# Reading an antibody interface with FliS

The target is the flagellar export chaperone FliS from Desulfuribacillus alkaliarsenatis: MTATPEELTLLLYGGAVKFMKQTIACMKANNITEANTANQRAQAIFEELMCSLDQEGQPEMSQQLYNLYEYINYSLVDANIKKDPQIIEQMIEFTNELRSTWQEAIKLVRTKK

The starting binder is an antibody Fv: VH: EVQLVQSGAEVKKPGASVKVSCKASGYTPRSYSMYWVRQAPGQGLEWIGEIKTDNGKTNFNEKFKSRATLTVDTSTSTAYLELSSLRSEDTAVYYCARLSGRPYWGQGTLVTVSS VL: DIQMTQSPSSLSASVGDRVTITCKASQNVGKLLAWFQQKPGKAPKGLIYSISTLQSGVPSRFSGSGSGTDFTLTISSLQPEDFATYYCQQGFSTPITFGQGTKVEIK

The two are predicted to dock like this:
Amino acid sequence: MTATPEELTLLLYGGAVKFMKQTIACMKANNITEANTANQRAQAIFEELMCSLDQEGQPEMSQQLYNLYEYINYSLVDANIKKDPQIIEQMIEFTNELRSTWQEAIKLVRTKK
Amino acid sequence: EVQLVQSGAEVKKPGASVKVSCKASGYTPRSYSMYWVRQAPGQGLEWIGEIKTDNGKTNFNEKFKSRATLTVDTSTSTAYLELSSLRSEDTAVYYCARLSGRPYWGQGTLVTVSS
Amino acid sequence: DIQMTQSPSSLSASVGDRVTITCKASQNVGKLLAWFQQKPGKAPKGLIYSISTLQSGVPSRFSGSGSGTDFTLTISSLQPEDFATYYCQQGFSTPITFGQGTKVEIK
């Protein structure tokens, strides 16, 4: 039972999007406690992604991903303060763009093997 | 809102070292990059380096790599730049900044290097 | 390194004018493009992040647009407090880089 690092990253992006969608739904229902909880779970995923980056093996890509995750995580914090679901919708879009890029990277790795 | 508050102005002689602090306050994620940038009088912005708060890893402009040290104290949310072997050309305002997507700047620390 | 090229390097304008500043990145920076303002003797102040999103407290006369490598800052009706130098900045790739600046002066 082993997901590759790339497959695990895709699962984490999917989980983050799920929690971001839950945050929006809770905000629109004026359920602030559950919105905060879902948002914090999304933030935890991006913290884990940032801490797990291999900056020695792929320094340029790792630095770029760190910058993107930092931006997303800060934006989730800001959205929670402002109770602004539009910010979270933008972060879902960014995360889905990352998912597409990551899927392409997995395809390239498989082609080289 | 993030605020970056820097230590006060410094006057140094050539050959000395200076240590500038930058305290982050407001709502700040645990993991981020702190950037250091300087601006000599009448000049543009010059990148010195960056430090990641989660693991202490640094990346430097080669111009400063031998003389600059970046550190972070996560318990106080304070970043530090130390620049050694100062010369008159190092006279500048030194800024800390968060630049990964959203630009937040410290107020600046004037470092004057003169005999 | 990603080079950021602004144009013009300076411009003169009157209060009430529409001002447009452009920024070109040497490679795609995605949406991590920001603008900041600097007045003489003052620290830089963030204006816009993510191409078009205004930072808190920034007047709505400021707007940003663009994508990929080509970006624009617009001031729809210039005010006396807007005479300053403006910089674009990419936040995508380390080292984080800046445009050369655009100085907006009173005509």
């Amino acid at each position: 039972m082993t997901a590759t690092p790339e497959e695990l990253t895709l699962l984490l992006y999917g989980g983050a999007v799920k929690f971001m969608k839950q945050t929006i739904a809770c905000m629109k229902a004026n359920n602030i406690t559950e919105a905060n909880t879902a948002n914090q779970r999304a933030q935890a995923i991006f913290e884990e992604l940032m801490c797990s980056l291999d900056q020695e093996g792929q320094p340029e890509m790792s630095q770029q991903l760190y910058n993107l995750y930092e931006y997303i995580n800060y934006s989730l914090v800001d959205a929670n303060i402002k109770k602004d679901p539009q910010i979270i919708e933008q972060m879902i879009e960014f995360t889905n763009e990352l998912r597409s890029t990551w899927q392409e990277a997995i395809k390239l790795v498989r082609t080289k093997k | 809102e993030v605020q970056l508050v820097q230590s006060g102005a410094e006057v140094k002689k050539p050959g000395a070292s200076v240590k500038v602090s930058c305290k982050a306050s407001g709502y700040t994620p645990r993991s981020y990059s702190m950037y250091w940038v300087r601006q000599a009088p009448g000049q543009g912005l010059e990148w010195i380096g960056e430090i990641k708060t989660d693991n202490g890893k640094t990346n430097f402009n080669e111009k400063f790599k031998s003389r600059a040290t970046l550190t972070v104290d996560t318990s106080t949310s304070t970043a530090y730049l130390e620049l050694s072997s100062l010369r008159s050309e190092d006279t500048a305002v030194y800024y800390c900044a968060r630049l990964s997507g959203r630009p937040y700047w410290g107020q600046g620390t004037l470092v004057t290097v003169s005999s | 390194d990603i080079q950021m090229t602004q144009s013009p390097s300076s411009l003169s304008a009157s209060v009430g004018d529409r001002v447009t500043i452009t920024c070109k990145a040497s490679q795609n920076v995605g949406k991590l493009l920001a603008w900041f303002q600097q007045k003489p003797g003052k620290a830089p102040k963030g204006l816009i992040y993510s191409i078009s999103t205004l930072q808190s407290g920034v007047p709505s006369r400021f707007s940003g647009s663009g994508s990929g490598t080509d970006f624009t800052l617009t001031i729809s009706s210039l005010q006396p407090e807007d005479f300053a130098t403006y910089y674009c900045q990419q936040g995508f790739s380390t080292p984080i880089t800046f445009g050369q600046g655009t100085k907006v002066e009173i005509k």

The site is helical, centred on the target's stretch from Gln63 to Asp78, where tyrosines lie among amide and acidic side chains. Numbering is sequential along each chain. Binder residues are marked heavy-chain or light-chain; unmarked residues belong to FliS. None of these binders has been made or tested, so every structure and binding effect is a prediction.

## Step 1

Problem: Heavy-chain K52R changes a lysine resting against Gln55 and Tyr66. Light-chain F92Y adds a hydroxyl to a ring touching Gln64 and Leu68. What happens to affinity?

Solution: Predicted affinity falls. Both new residues keep the old contacts, while light-chain Thr94 leaves Gln63. That loss may contribute, but neither mutation can be singled out. We keep the starting design.

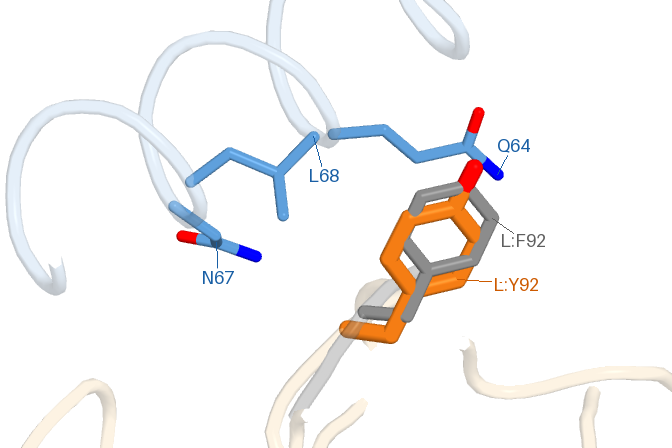
Light-chain F92Y, with the old side chain gray, the new one orange, and target Gln64, Asn67 and Leu68 blue. These views use one predicted model apiece and draw its polar contacts as dashes; the text goes by what most predictions agree on, which may be fewer bonds.

## Step 2

Problem: Light-chain F92Y now comes with light-chain G91Q, where glycine grazes Asn67, and heavy-chain S33Y, where serine makes a backbone hydrogen bond with Glu70. Beneficial, detrimental or neutral?

Solution: Strongly detrimental, by prediction. No reliable binding pose emerges, perhaps because one or both small residues occupy spaces too tight for their replacements.

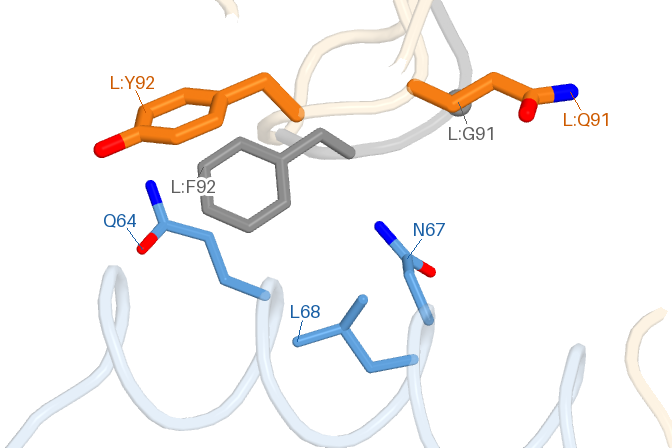
Light-chain F92Y and G91Q overlaid on the earlier pose, with target Gln64, Asn67 and Leu68.

## Step 3

Problem: Heavy-chain D54H replaces an aspartate that touches Cys51 and hydrogen-bonds to Tyr66. Heavy-chain G101L replaces a glycine brushing Tyr71. Is this a worse binder than the best design so far?

Solution: Yes, it is predicted to bind far worse. The complex is too uncertain to read contacts from. Leucine may restrict a loop shape that glycine allows.

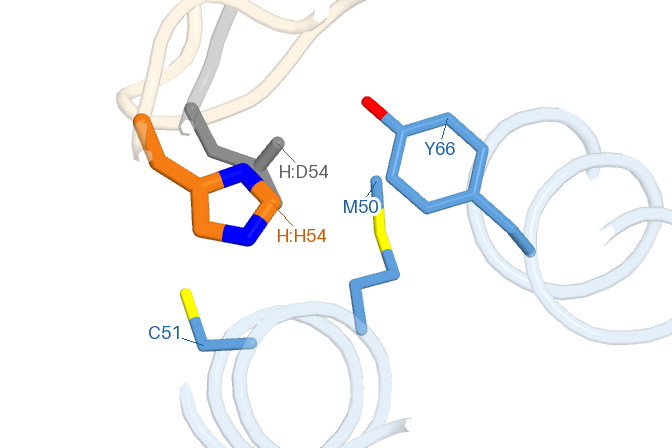
Heavy-chain D54H beside target Met50, Cys51 and Tyr66.

## Step 4

Problem: Heavy-chain P103V replaces a proline with no stable target contact, and light-chain T94N replaces a threonine lying against Gln63. What does the pair do to affinity?

Solution: It raises predicted affinity, and both mutations carry forward. Light-chain Asn94 still meets Gln63 and adds a hydrogen bond to Asn67, plausibly because its amide reaches farther than threonine's hydroxyl. Heavy-chain Val103 makes no lasting contact, though it could help through loop shape.

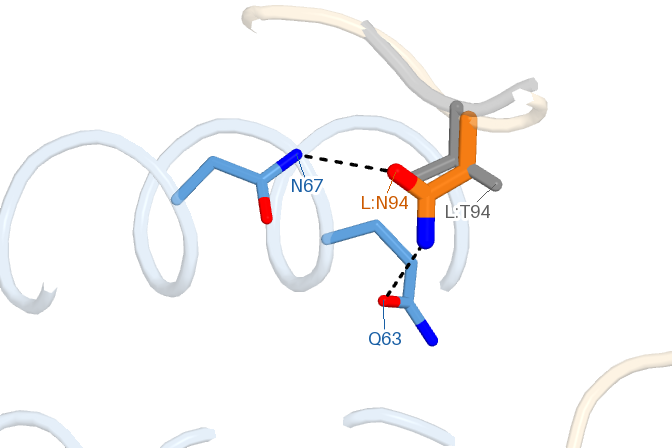
Light-chain T94N beside target Gln63 and Asn67.

## Step 5

Problem: Take heavy-chain S33I, T53I and D54G. The serine has its backbone bond with Glu70, the threonine skims Tyr66, and the aspartate hydrogen-bonds to Tyr66. Which label fits: beneficial, detrimental or neutral?

Solution: Detrimental, with a large predicted loss. Heavy-chain Ile33 keeps the backbone bond and touches Tyr66, but the other two positions hold no steady contact. Heavy-chain Tyr35 also loses a bond to Asn67. Giving up these polar links probably outweighs the new packing.

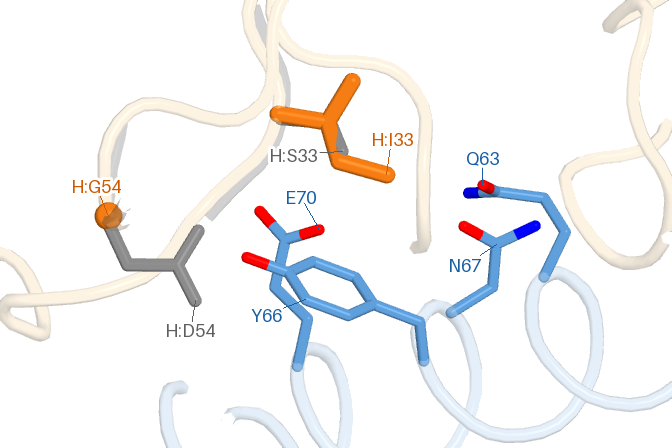
Heavy-chain S33I and D54G with target Gln63, Tyr66, Asn67 and Glu70.

## Step 6

Problem: Heavy-chain T28F changes a threonine grazing Tyr74, and heavy-chain D54Y changes the aspartate bonded to Tyr66. Light-chain K31Y replaces a lysine that touches Phe94 and pairs with Glu97. Does binding get worse?

Solution: Yes, modelled binding is weaker. The new rings meet Tyr74, Cys51 with Tyr66, and Phe94, respectively. However, the Tyr66 hydrogen bond and Glu97 salt bridge disappear, and aromatic contact apparently does not repay them.

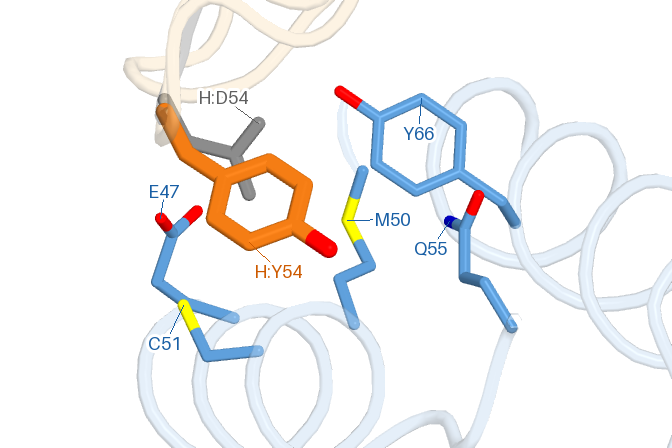
Heavy-chain D54Y among target Glu47, Met50, Cys51, Gln55 and Tyr66.

## Step 7

Problem: Heavy-chain S33W alters the serine at Glu70, heavy-chain K57S a lysine just reaching Gln55 and Glu56, and light-chain G91Y the glycine near Asn67. Which way does affinity move?

Solution: Sharply down in the prediction, with no dependable pose. As in step 2, large side chains replace both the serine and the glycine, so crowding is a reasonable guess.

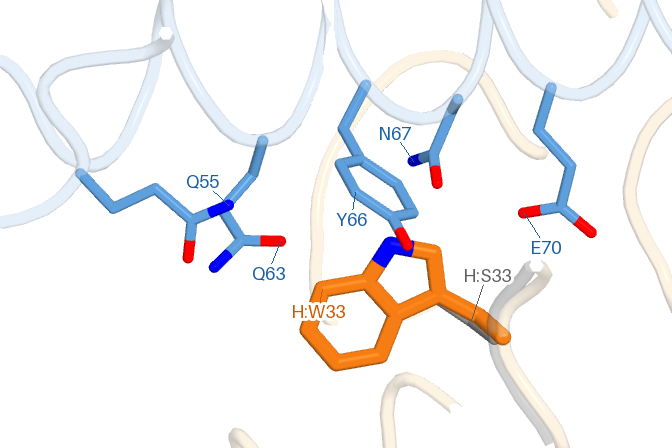
Heavy-chain S33W overlaid on the earlier pose, near target Tyr66, Asn67 and Glu70.

## Step 8

Problem: Heavy-chain S31V replaces a serine bonded to Glu47 and touching Met50. Heavy-chain R102Q replaces an arginine that lies against Tyr71 and Tyr74, hydrogen-bonds to Ser75 and forms a salt bridge with Asp78. Light-chain F92Y, at Gln64 and Leu68, joins them. Beneficial, detrimental or neutral?

Solution: Heavily detrimental, as computed. Valine touches Glu47, Met50 and Tyr66 without hydrogen bonding, glutamine merely touches Asp78, and tyrosine repeats phenylalanine's contacts. The likely cost is that two target acids lose polar partners, along with arginine's packing.

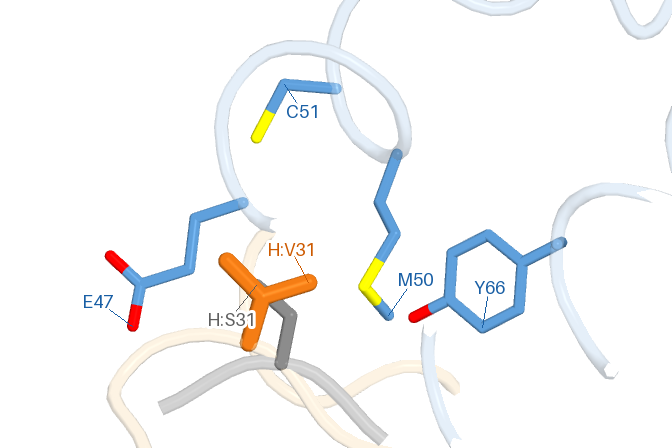
Heavy-chain S31V with target Glu47, Met50, Cys51 and Tyr66.

## Step 9

Problem: Heavy-chain D54H and G101L return, now on the design from step 4, replacing the aspartate bonded to Tyr66 and the glycine near Tyr71. Is the result a worse binder?

Solution: Yes, it is expected to bind much worse. Histidine keeps the Tyr66 bond and touches Cys51, while leucine meets Leu68 and Tyr71. Yet heavy-chain Tyr35 loses its Asn67 bond, and heavy-chain Ser100 its packing against Glu70. The added bulk may be displacing neighbours.

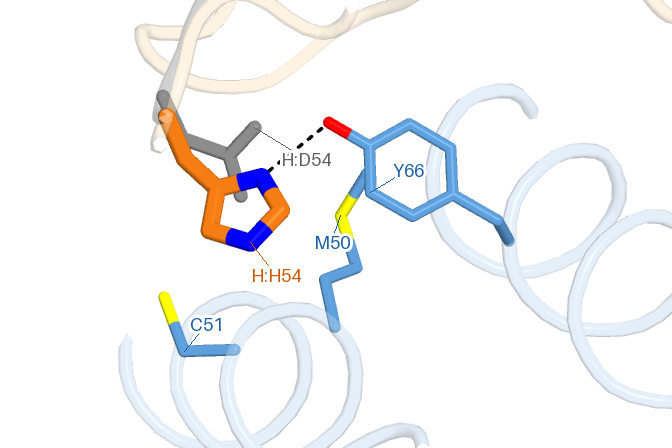
Heavy-chain D54H with target Met50, Cys51 and Tyr66.

## Step 10

Problem: Heavy-chain S33E changes the serine bonded to Glu70, and light-chain G91Y the glycine grazing Asn67. Would you call this beneficial, detrimental or neutral?

Solution: Detrimental, by a wide predicted margin, and without a trustworthy pose. Glutamate might repel Glu70, but limited room would also account for the other results at these positions.

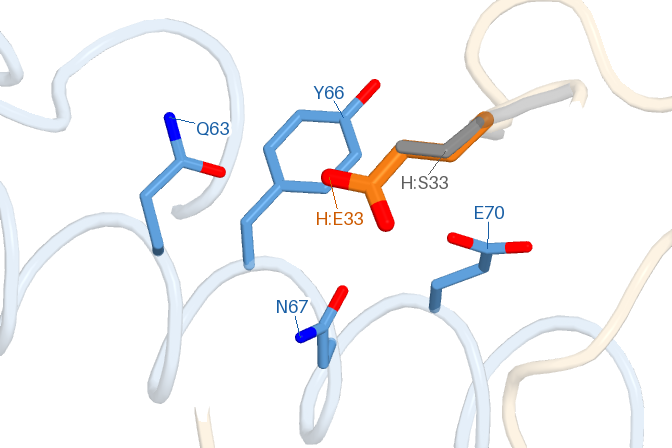
Heavy-chain S33E overlaid on the earlier pose, with target Gln63, Tyr66, Asn67 and Glu70.

## Step 11

Problem: Heavy-chain Y27T removes a ring touching Ile81, heavy-chain R102T shortens the arginine paired with Asp78, and light-chain Y49R replaces a framework ring against Tyr71. What happens to affinity?

Solution: Computed affinity drops steeply. Heavy-chain Thr27 still touches Ile81, and light-chain Arg49 hydrogen-bonds to Tyr71 and Ser75. Heavy-chain Thr102 hydrogen-bonds to Asp78, probably a poor substitute for arginine's charge and reach. Heavy-chain Ser31 also loses its bonds to Glu47.

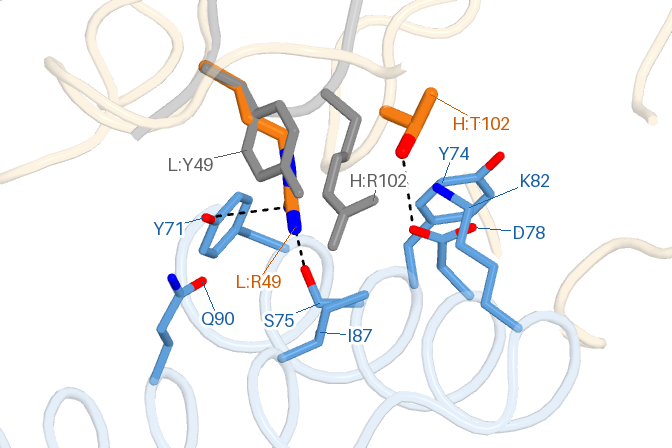
Heavy-chain R102T and light-chain Y49R near target Tyr71, Ser75 and Asp78, with the old binder overlaid on the new pose.

## Step 12

Problem: Light-chain L32I reshapes a leucine touching Asn67, Leu68 and Tyr71, while light-chain G91N replaces the glycine beside Asn67. Does this bind worse than the best design so far?

Solution: Yes, far worse in the prediction, with no credible pose. Every variant replacing light-chain Gly91 has ended this way. That suggests little room for a side chain, although the glycine never changes alone.

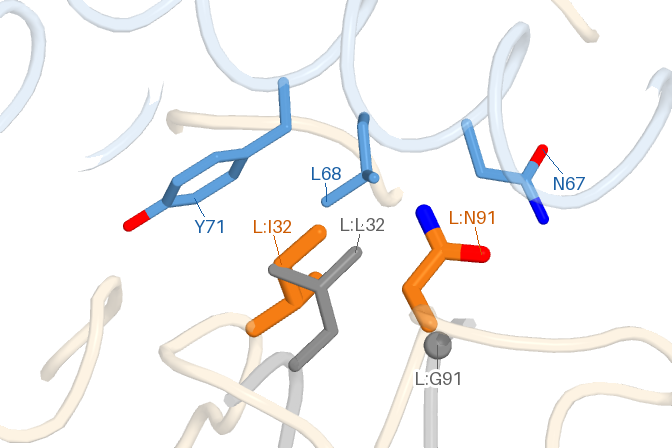
Light-chain L32I and G91N with target Asn67, Leu68 and Tyr71.

## Step 13

Problem: Heavy-chain S100H replaces a serine hydrogen-bonded to Asn67 and Glu70. Heavy-chain R102K replaces the arginine spanning Tyr71 to Asp78. How does affinity respond?

Solution: It is predicted to fall a long way. Histidine keeps the Asn67 bond but loses the one to Glu70. Lysine preserves the salt bridge and Tyr74 contact, but leaves Tyr71 and Ser75 and sits near the positive Lys82. Charge alone may not replace arginine, though histidine could share the blame.

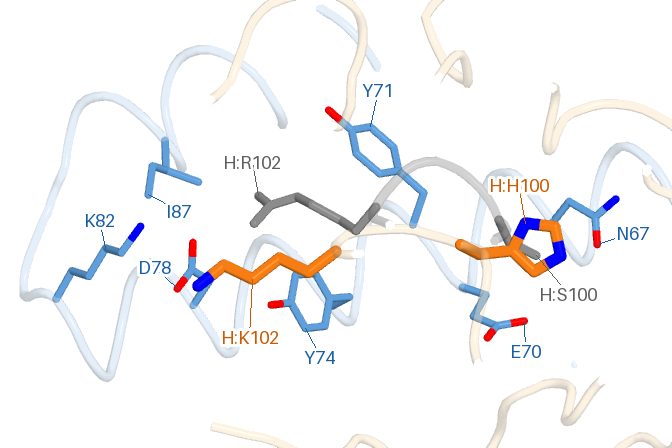
Heavy-chain R102K and S100H with target Asn67, Glu70, Tyr74, Asp78 and Lys82.

## Step 14

Problem: Heavy-chain P29W replaces a proline against Asn73, Tyr74 and Val77, and heavy-chain T53W a threonine skimming Tyr66. Beneficial, detrimental or neutral?

Solution: Severely detrimental, as modelled. The binder cannot be placed with confidence, so contacts offer no explanation. One or both tryptophans may simply be too large.

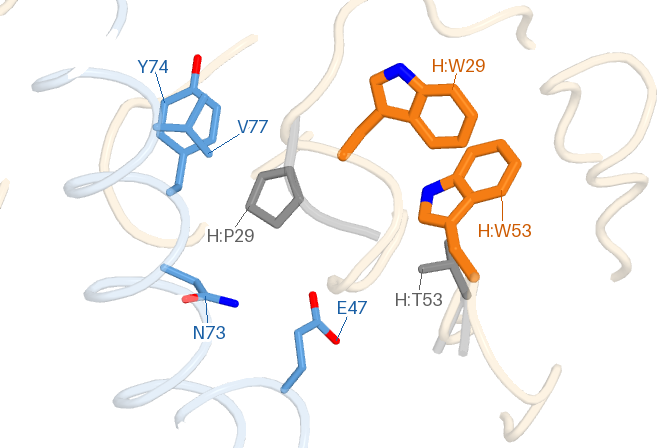
Heavy-chain P29W and T53W overlaid on the earlier pose, with target Glu47, Asn73, Tyr74 and Val77.

## Step 15

Problem: Heavy-chain Y27W enlarges the ring on Ile81, and heavy-chain R102F puts a ring in place of the arginine bonded to Ser75 and Asp78. Is the binder worse?

Solution: Yes, predicted binding is weaker. Tryptophan only grazes Val77, and phenylalanine finds no stable contact. The binder shifts, bringing heavy-chain Val103 and light-chain Tyr49 onto Tyr74, with that light-chain tyrosine also bonding to Asp78. These gains may partly offset the missing arginine.

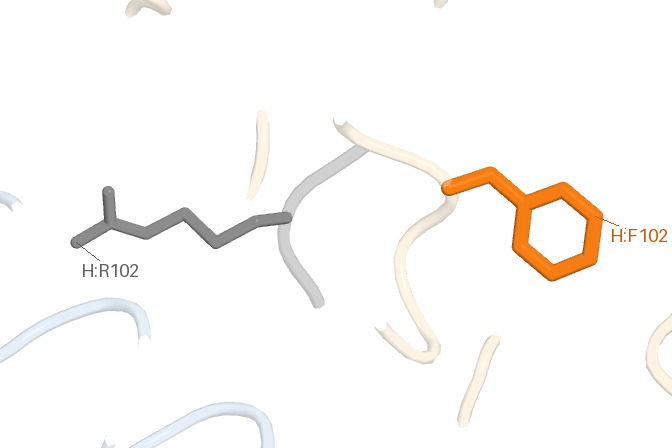
Heavy-chain R102F, with the old binder overlaid on the new pose and no target residue near enough to draw.

## Step 16

Problem: Heavy-chain Y35F removes the hydroxyl from a tyrosine bonded to Asn67, and heavy-chain R102Y replaces the arginine paired with Asp78. What does this do to affinity?

Solution: It greatly lowers predicted affinity. Phenylalanine holds no steady contact, the new tyrosine just brushes Tyr74, and heavy-chain Ser100 loses its bonds to Asn67 and Glu70. The central polar network seems to unravel.

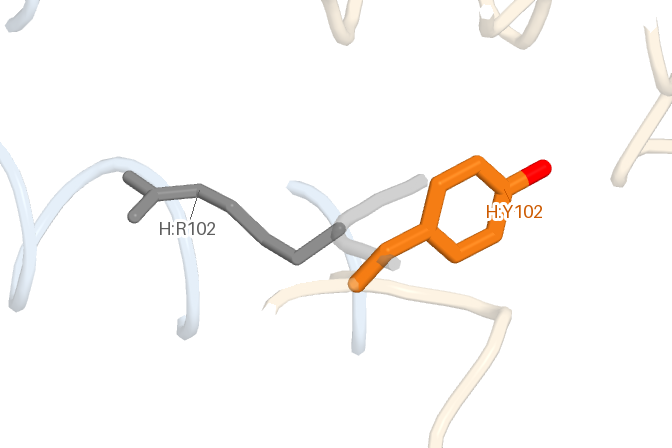
Heavy-chain R102Y, with the old binder overlaid on the new pose and no target residue within drawing range.

## Step 17

Problem: Heavy-chain P29N changes the proline on Asn73, Tyr74 and Val77, heavy-chain D54H the aspartate bonded to Tyr66, and light-chain F92Y the ring on Gln64 and Leu68. Beneficial, detrimental or neutral?

Solution: Beneficial, by prediction, and all three carry forward. Asparagine retains Asn73 and Tyr74, histidine keeps the Tyr66 bond and touches Cys51, and tyrosine now adds a hydrogen bond to Gln64. Heavy-chain Thr28 also settles against Tyr74. These gains seem to outweigh lost contacts, including a backbone bond with Glu47.

No mutation is isolated here. Still, histidine's success in this company points toward heavy-chain G101L as the trouble in steps 3 and 9.

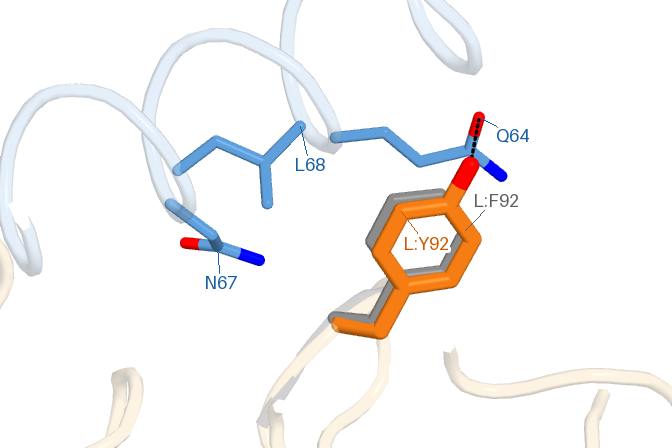
Light-chain F92Y with target Gln64, Asn67 and Leu68.

## What FliS wants from a binder

The best design overall comes from step 17: VH: EVQLVQSGAEVKKPGASVKVSCKASGYTNRSYSMYWVRQAPGQGLEWIGEIKTHNGKTNFNEKFKSRATLTVDTSTSTAYLELSSLRSEDTAVYYCARLSGRVYWGQGTLVTVSS VL: DIQMTQSPSSLSASVGDRVTITCKASQNVGKLLAWFQQKPGKAPKGLIYSISTLQSGVPSRFSGSGSGTDFTLTISSLQPEDFATYYCQQGYSNPITFGQGTKVEIK

It carries heavy-chain P29N, D54H and P103V with light-chain F92Y and T94N. It is predicted to bind far better than the start, through a confidently modelled interface.

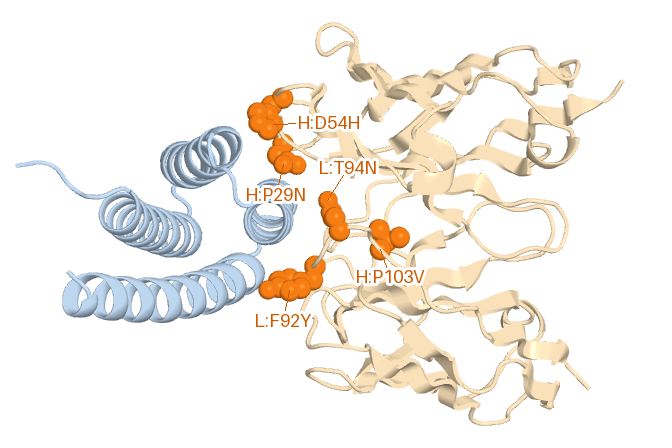
The final complex, with FliS pale blue, the binder pale orange, and side chains that differ from the start as orange spheres.

The predictions favor positive partners for the target's central acids: heavy-chain Arg98 for Glu70, and heavy-chain Arg102, which reaches Asp78 while engaging Tyr71, Tyr74 and Ser75. They favor small polar serines at heavy-chain 31, 33 and 100, facing Glu47, Glu70 and Asn67, and retain light-chain Leu32 and Tyr49 as packing around Tyr71.

Predicted gains accompany side chains that keep existing contacts and add another: histidine at heavy-chain 54, tyrosine at light-chain 92 and asparagine at light-chain 94. Because mutations always come in groups, these individual preferences remain inferences.

The predictions argue against replacing heavy-chain Arg102, enlarging heavy-chain Ser33, heavy-chain Gly101 or light-chain Gly91, and trading hydrogen bonds or salt bridges for hydrophobic bulk.